The binder, a nanobody, covered a mostly helical surface of a putative PBP/GOBP family protein from Cimicomorpha, where hydrophobic side chains lay among lysines and acidic residues.

Target sequence: MAHFKKVICTLTVLFLALVSGYKEELRATMKSCKNGQDVTDAEIEEFMKPLIPKTDEEKCLMACVFKAFNVIDNGHYDPKIALAVASDLMKNEPEKLQKIKNIIDHCGDDVPRKMDNECELASEIMQCVVKYEREVGIA

Starting nanobody: EVKLVESGGGLVQPGGSLRLSCAASGSLDDLLVVGWYRQTPGKQRDLVADITITGIPIYGDSVKGRFTISRDNTKNTVYLQMNSLKPEDTAVYYCYGMDEDLEIYWGQGTQVTVSS

Co-folded model of the target and the binder:
Amino acid sequence: MAHFKKVICTLTVLFLALVSGYKEELRATMKSCKNGQDVTDAEIEEFMKPLIPKTDEEKCLMACVFKAFNVIDNGHYDPKIALAVASDLMKNEPEKLQKIKNIIDHCGDDVPRKMDNECELASEIMQCVVKYEREVGIA
Amino acid sequence: EVKLVESGGGLVQPGGSLRLSCAASGSLDDLLVVGWYRQTPGKQRDLVADITITGIPIYGDSVKGRFTISRDNTKNTVYLQMNSLKPEDTAVYYCYGMDEDLEIYWGQGTQVTVSS
């Protein structure tokens, strides 16, 4: 019992260490997108889940983050850049990265490459991602 | 196929600086990310830094504030400026890149030794 719990804690610490560099870049971006408000670790972890934004505020926060990483630029969605960002996030998880690549490639046909409303464009991207995540079986 | 060639390694005193270069045989625009890992004998390769096709950098925690990664697309070269070097930075530094098909390319490695 105690031995098993110690192993789980060790693995959790290793995963946090492996993503800490990208996590701090995401924290800084989210803080800027929230007008300088501090961003908690819980908020970062929730943001990294493949969830469809429900409110206009959530959509626009996601659009702001996508713009900071150049995934969206002046209403244009670039799947190649989305894959580059995903490859950094999933650096130690090659099977998940391949599944994310498959989703991004598939969504290249379904997501508008241009929308005037960038907040809605971010929502469209996540709607496609969530739709095909179920079909590809990332988890 | 992309070939990656490192240069700039060597022996330096603690507190010193080195600049590593990684030259690509093809266009850097064919790579989603390019960067460096380092390895000490008997250990896994650890991320030092990488930079995306759009110039967004990521750094390992142990090098933040001391190392700077940059890319020059006209020279197809990625640079690692290493300042305030410590003995624990001693390792073989490998350039790596990943393309759109998720293929990973490794350079030959260059030795960096930080010693008095």

Every gain, loss and unchanged result below, like every structure, was computed rather than measured. Numbering is sequential along each chain and follows no antibody scheme.

## Candidate 1: Ile56Tyr

Ile56Tyr, in the nanobody's CDR2, ranked worse than the starting sequence. Isoleucine had rested against target Phe69, a natural hydrophobic partner. The tyrosine variant could not be placed reliably, so it is only an inference that the larger, more polar side chain fitted poorly.

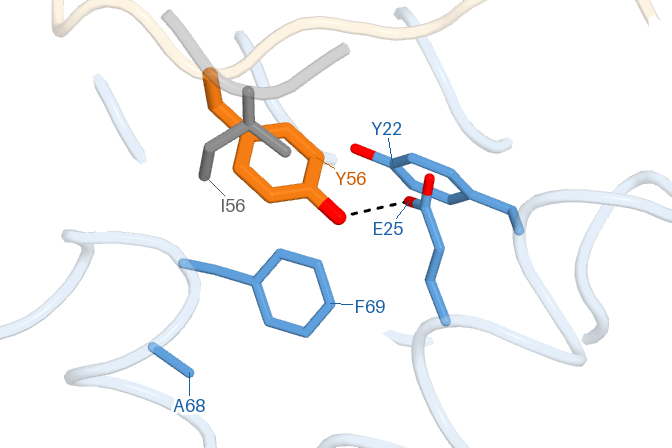
Ile56Tyr, with the old side chain in gray, the new in orange, and target Tyr22, Glu25, Ala68 and Phe69 in blue. Here and below, any dashes link polar atoms that lie close in one sampled model; the text goes by what most predictions agree on, which may be fewer bonds.

## Candidate 2: Ile56Val

At the same position, Ile56Val also ranked lower, and isoleucine stayed. No dependable binding geometry emerged, but valine is one carbon smaller and may have fallen short of target Phe69. Together, the two substitutions suggested a preference for a medium-sized side chain.

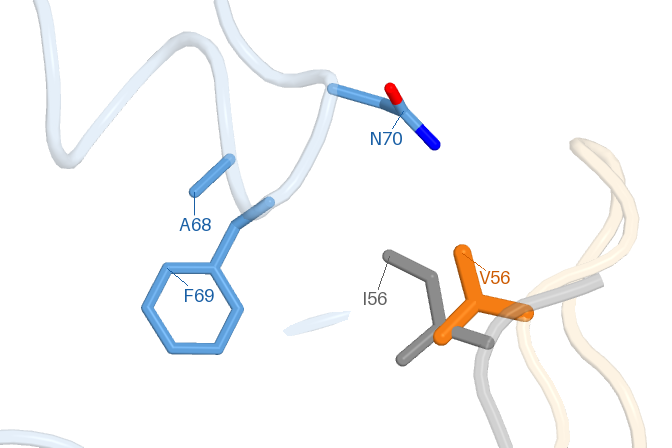
Ile56Val beside target Ala68, Phe69 and Asn70.

## Candidate 3: Leu32Arg

With Leu32Arg in CDR1, predicted binding was far weaker. Leucine had nestled against target Lys80, Leu83 and Ala84. Arginine left the complex poorly defined, plausibly because it brought a long, positive side chain into a largely nonpolar patch beside a lysine.

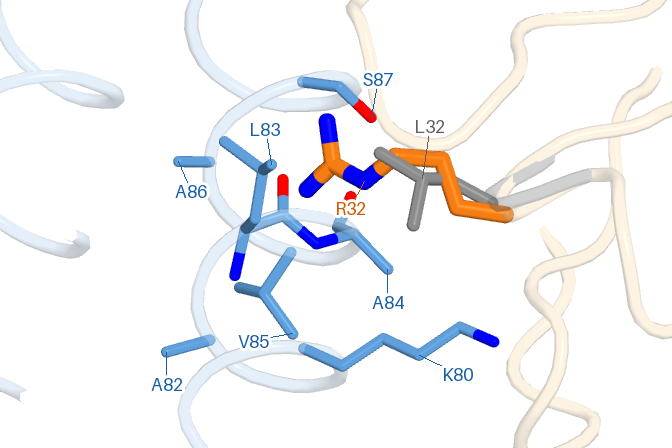
Leu32Arg, overlaid on the parent's pose, with target Lys80, Leu83, Ala84 and their neighbors.

## Candidate 4: Asp50Glu

The CDR2 substitution Asp50Glu ranked worse than the parent sequence. Aspartate had formed a salt bridge with target Lys91 while lying near the like-charged target Asp88. Glutamate kept the charge, but its extra length may have upset that balance; its placement was too uncertain to tell.

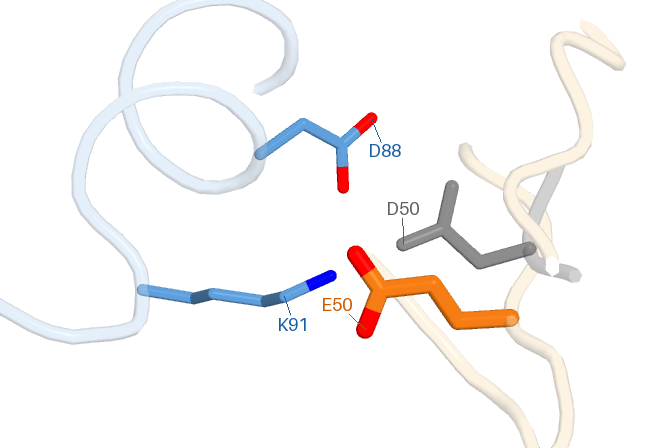
Asp50Glu near target Asp88 and Lys91.

## Candidate 5: Asp50Asn

The Asp50Asn candidate was predicted to bind far more weakly, and it settled into no convincing orientation. A neutral amide would relieve repulsion from target Asp88 but forfeit the salt bridge to Lys91. The attraction apparently mattered more, and aspartate was retained.

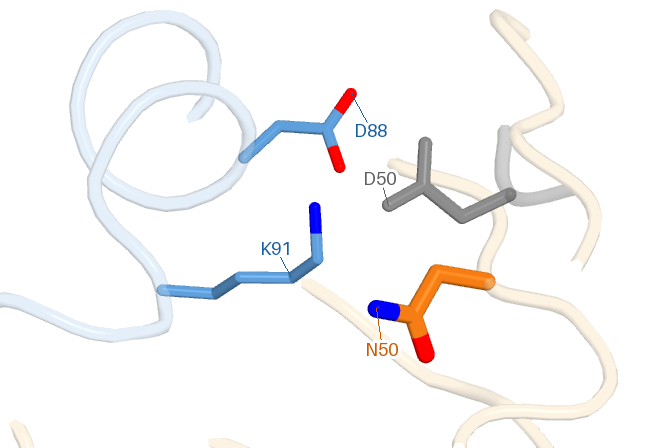
Asp50Asn with target Asp88 and Lys91.

## Candidate 6: Thr54Ser

Thr54Ser, in CDR2, ranked higher and entered the parent sequence. Serine preserved threonine's contacts with target Asn70 and Ile81 and added a backbone hydrogen bond to Asn70, while binder Thr52 came to touch target Ala84. Losing a methyl group may have let the loop sit closer.

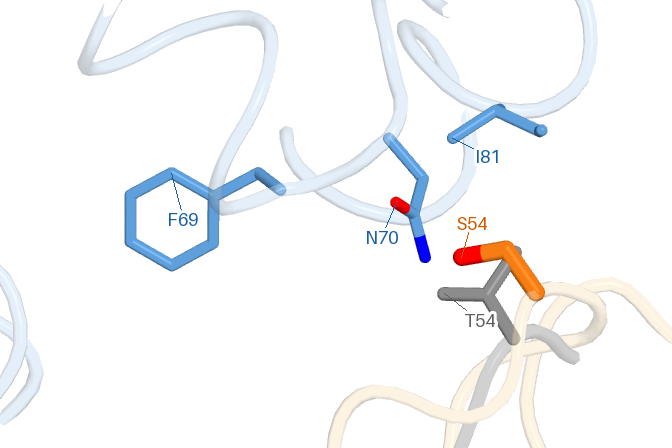
Thr54Ser beside target Phe69, Asn70 and Ile81.

## Candidate 7: Ile58Thr

Predicted binding was weaker with Ile58Thr in CDR2. Isoleucine had lain against target Tyr22 and Asp88; threonine instead hydrogen-bonded to Asp88, and binder Tyr96 lost its hydrogen bond to target Lys91. The new polar contact seemingly did not repay those losses.

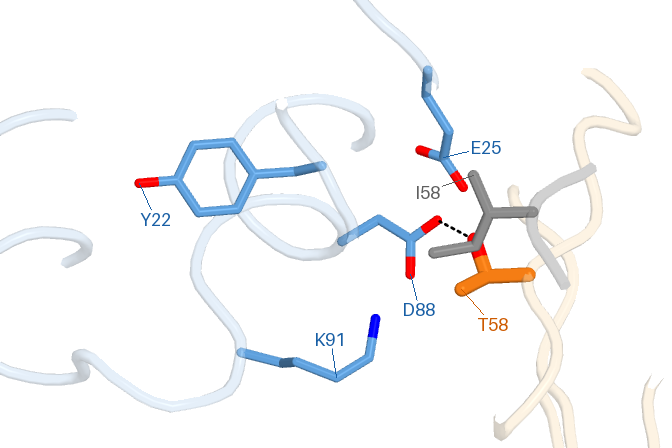
Ile58Thr among target Tyr22, Glu25, Asp88 and Lys91.

## Candidate 8: Leu32Phe

Back in CDR1, Leu32Phe ranked far lower. Leucine's fit against target Lys80, Leu83 and Ala84 gave way to an unresolved arrangement. Since a hydrophobic ring fared badly here, as arginine had, size and shape probably mattered beyond any effect of charge.

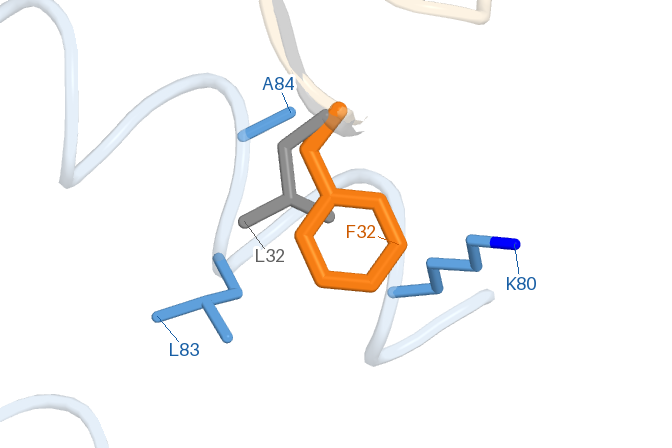
Leu32Phe, superimposed on the parent's pose, with target Lys80, Leu83 and Ala84.

## Candidate 9: Val33Met

Val33Met, at the next CDR1 position, ranked far worse. The compact valine had touched target Asp88. There may have been no room for the longer methionine, although no trustworthy model of that complex was obtained.

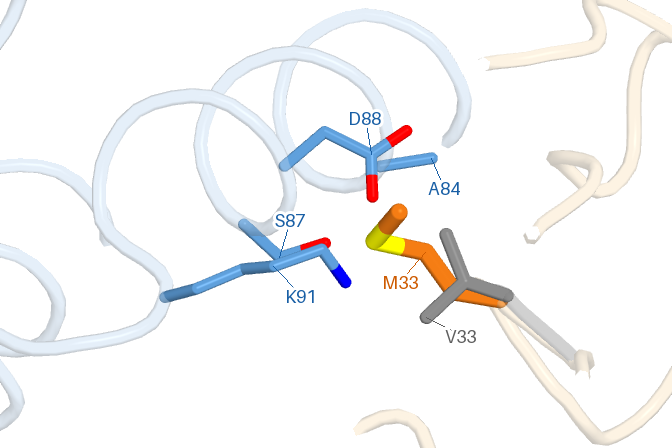
Val33Met, overlaid on the parent's pose, with target Ala84, Ser87, Asp88 and Lys91.

## Candidate 10: Thr52Ile

With Thr52Ile in CDR2, the nanobody was predicted to bind more tightly, and the substitution was carried forward. Threonine had contacted target Ala84; isoleucine reached Asp88 as well. It kept the branched shape while adding nonpolar surface, which probably covered this turn of helix more fully.

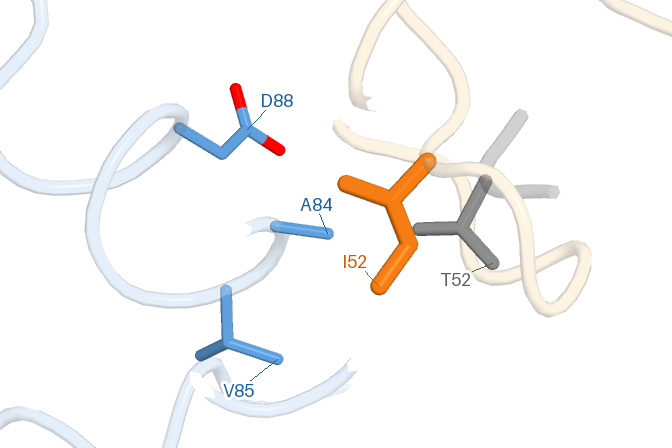
Thr52Ile against target Ala84, Val85 and Asp88.

## Candidate 11: Tyr96Phe

Tyr96Phe, in CDR3, left the ranking essentially unchanged and was not kept. Tyrosine by then only grazed target Lys91, whereas phenylalanine leaned on it. Binder Val33 and Met98 gained contact with target Ser87, and binder Tyr37 with Lys91, while binder Ile53 parted from target Lys80. The added contacts brought no clear advantage.

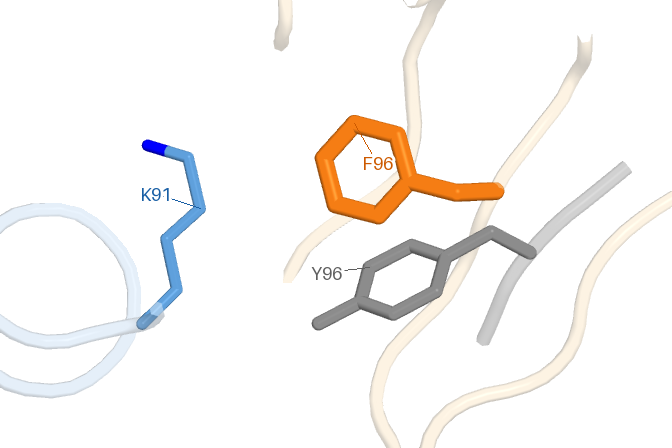
Tyr96Phe next to target Lys91.

## Candidate 12: Leu102Trp

Farther along CDR3, Leu102Trp ranked lower. Tryptophan retained leucine's contacts with target Leu97, Gln98 and Lys101 and hydrogen-bonded to Ser87, while binder Ile58 lost touch with target Asp88. These contacts did not readily explain the decline, though accommodating the bulky ring may have carried a cost.

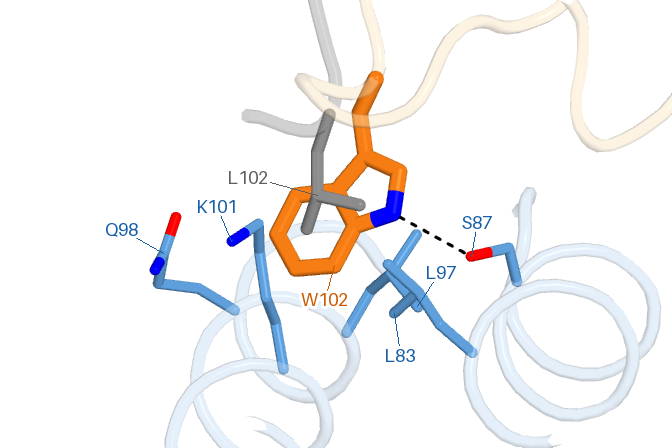
Leu102Trp among target Leu83, Ser87, Leu97, Gln98 and Lys101.

## Candidate 13: Leu102Val

Leu102Val gave stronger predicted binding and joined the parent sequence. Valine still met target Leu97 and Lys101 but gave up Gln98. The binder's framework Tyr37 gained a hydrogen bond to target Asn92, and binder Tyr96 and Met98 settled against target Lys91 and Ser87, respectively. A smaller side chain perhaps allowed closer seating elsewhere. Binder Ile58 again left target Asp88, so that loss alone was unlikely to explain the tryptophan result.

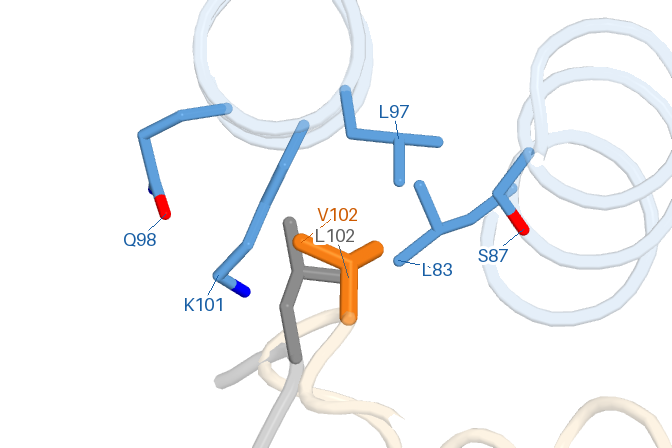
Leu102Val with target Leu83, Ser87, Leu97, Gln98 and Lys101.

## Candidate 14: Ile56Leu

In CDR2, Ile56Leu ranked about level with the parent sequence, which kept isoleucine. Both isomers lay against target Phe69. Set beside tyrosine and valine, this suggested that aliphatic volume mattered more than the position of the branch.

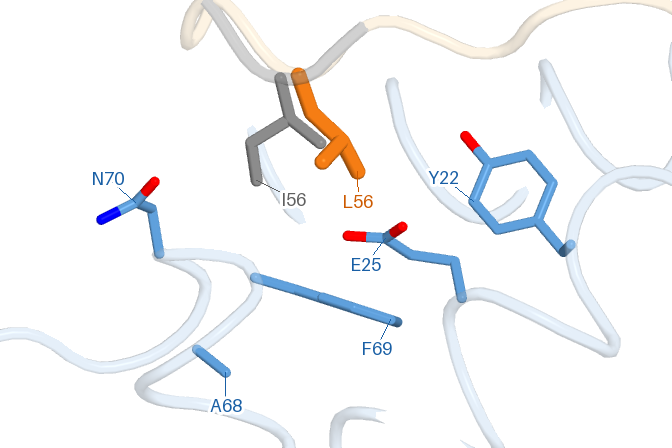
Ile56Leu near target Tyr22, Glu25, Ala68, Phe69 and Asn70.

## Candidate 15: Ile104Leu

Predicted binding hardly moved with Ile104Leu in CDR3, and it was not adopted. Isoleucine had brushed target Lys91 and Leu97, and leucine skimmed only Lys91, consistent with a peripheral position. A new salt bridge from binder Lys64 to target Glu25 and a backbone hydrogen bond between binder Asp101 and target Gln98 yielded no evident benefit.

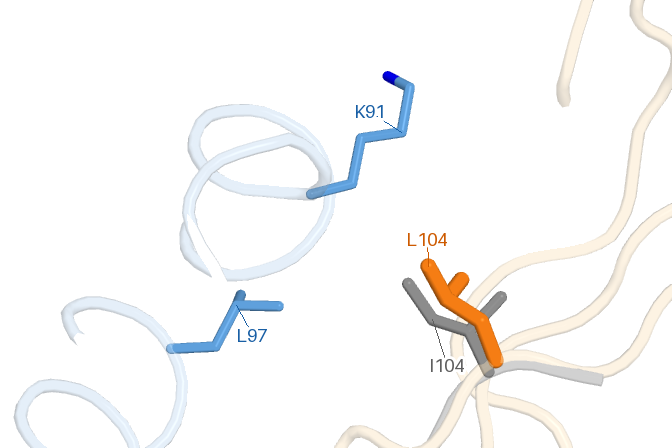
Ile104Leu beside target Lys91 and Leu97.

## Candidate 16: Tyr96Ser

Tyr96Ser, in CDR3, ranked about the same, so tyrosine remained. The ring had rested on target Lys91, whereas serine found no lasting partner. Binder Tyr37 switched its hydrogen bond from target Asn92 to Lys91, and binder Lys64 formed a salt bridge with target Glu25. Binder Ile52 and Met98 lost their respective contacts with target Asp88 and Leu97. The ring appeared dispensable, perhaps because these shifts offset one another.

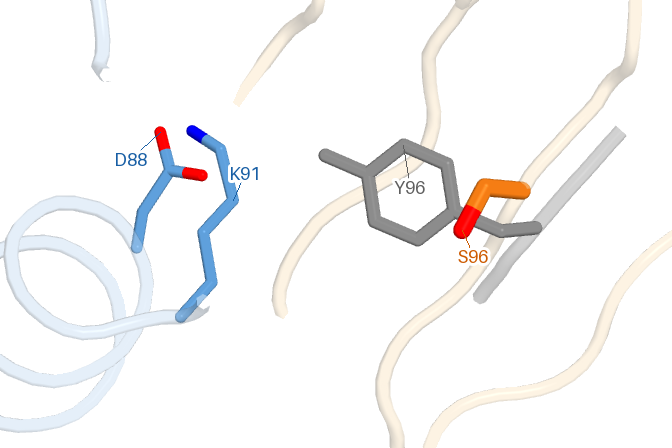
Tyr96Ser with target Asp88 and Lys91.

## The resulting design

The best design combined Thr52Ile, Thr54Ser and Leu102Val. It ranked far better than the starting nanobody, and its interface was predicted with moderate confidence.

Final sequence: EVKLVESGGGLVQPGGSLRLSCAASGSLDDLLVVGWYRQTPGKQRDLVADIIISGIPIYGDSVKGRFTISRDNTKNTVYLQMNSLKPEDTAVYYCYGMDEDVEIYWGQGTQVTVSS

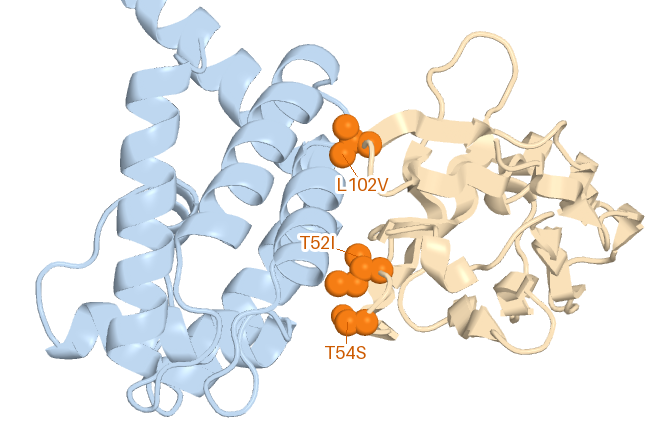
The final complex, with the target in pale blue, the binder in pale orange and the substituted side chains as orange spheres.

## What the predictions favored

The predictions favored compact aliphatic side chains along the target helix from Lys80 to Asp88, supplied by binder Leu32, Val33 and Ile52. Around these, they preferred isoleucine or leucine at binder position 56 against target Phe69, isoleucine at 58 against target Tyr22, a small serine at 54 beside target Asn70 and Ile81, and valine at 102 against target Leu97 and Lys101.

Acidic groups met the target's lysines. Binder Asp50 paired with Lys91 and seemed to need both its charge and its short reach; binder Glu100 paired with Lys80 but was never varied. Binder positions 96 and 104 tolerated the substitutions tried.

On these predictions, a binder should above all avoid longer or bulkier side chains at 32 and 33 and loss of the charge at 50. Large rings at 56 or 102, valine at 56, glutamate at 50 and a polar threonine at 58 were also disfavored.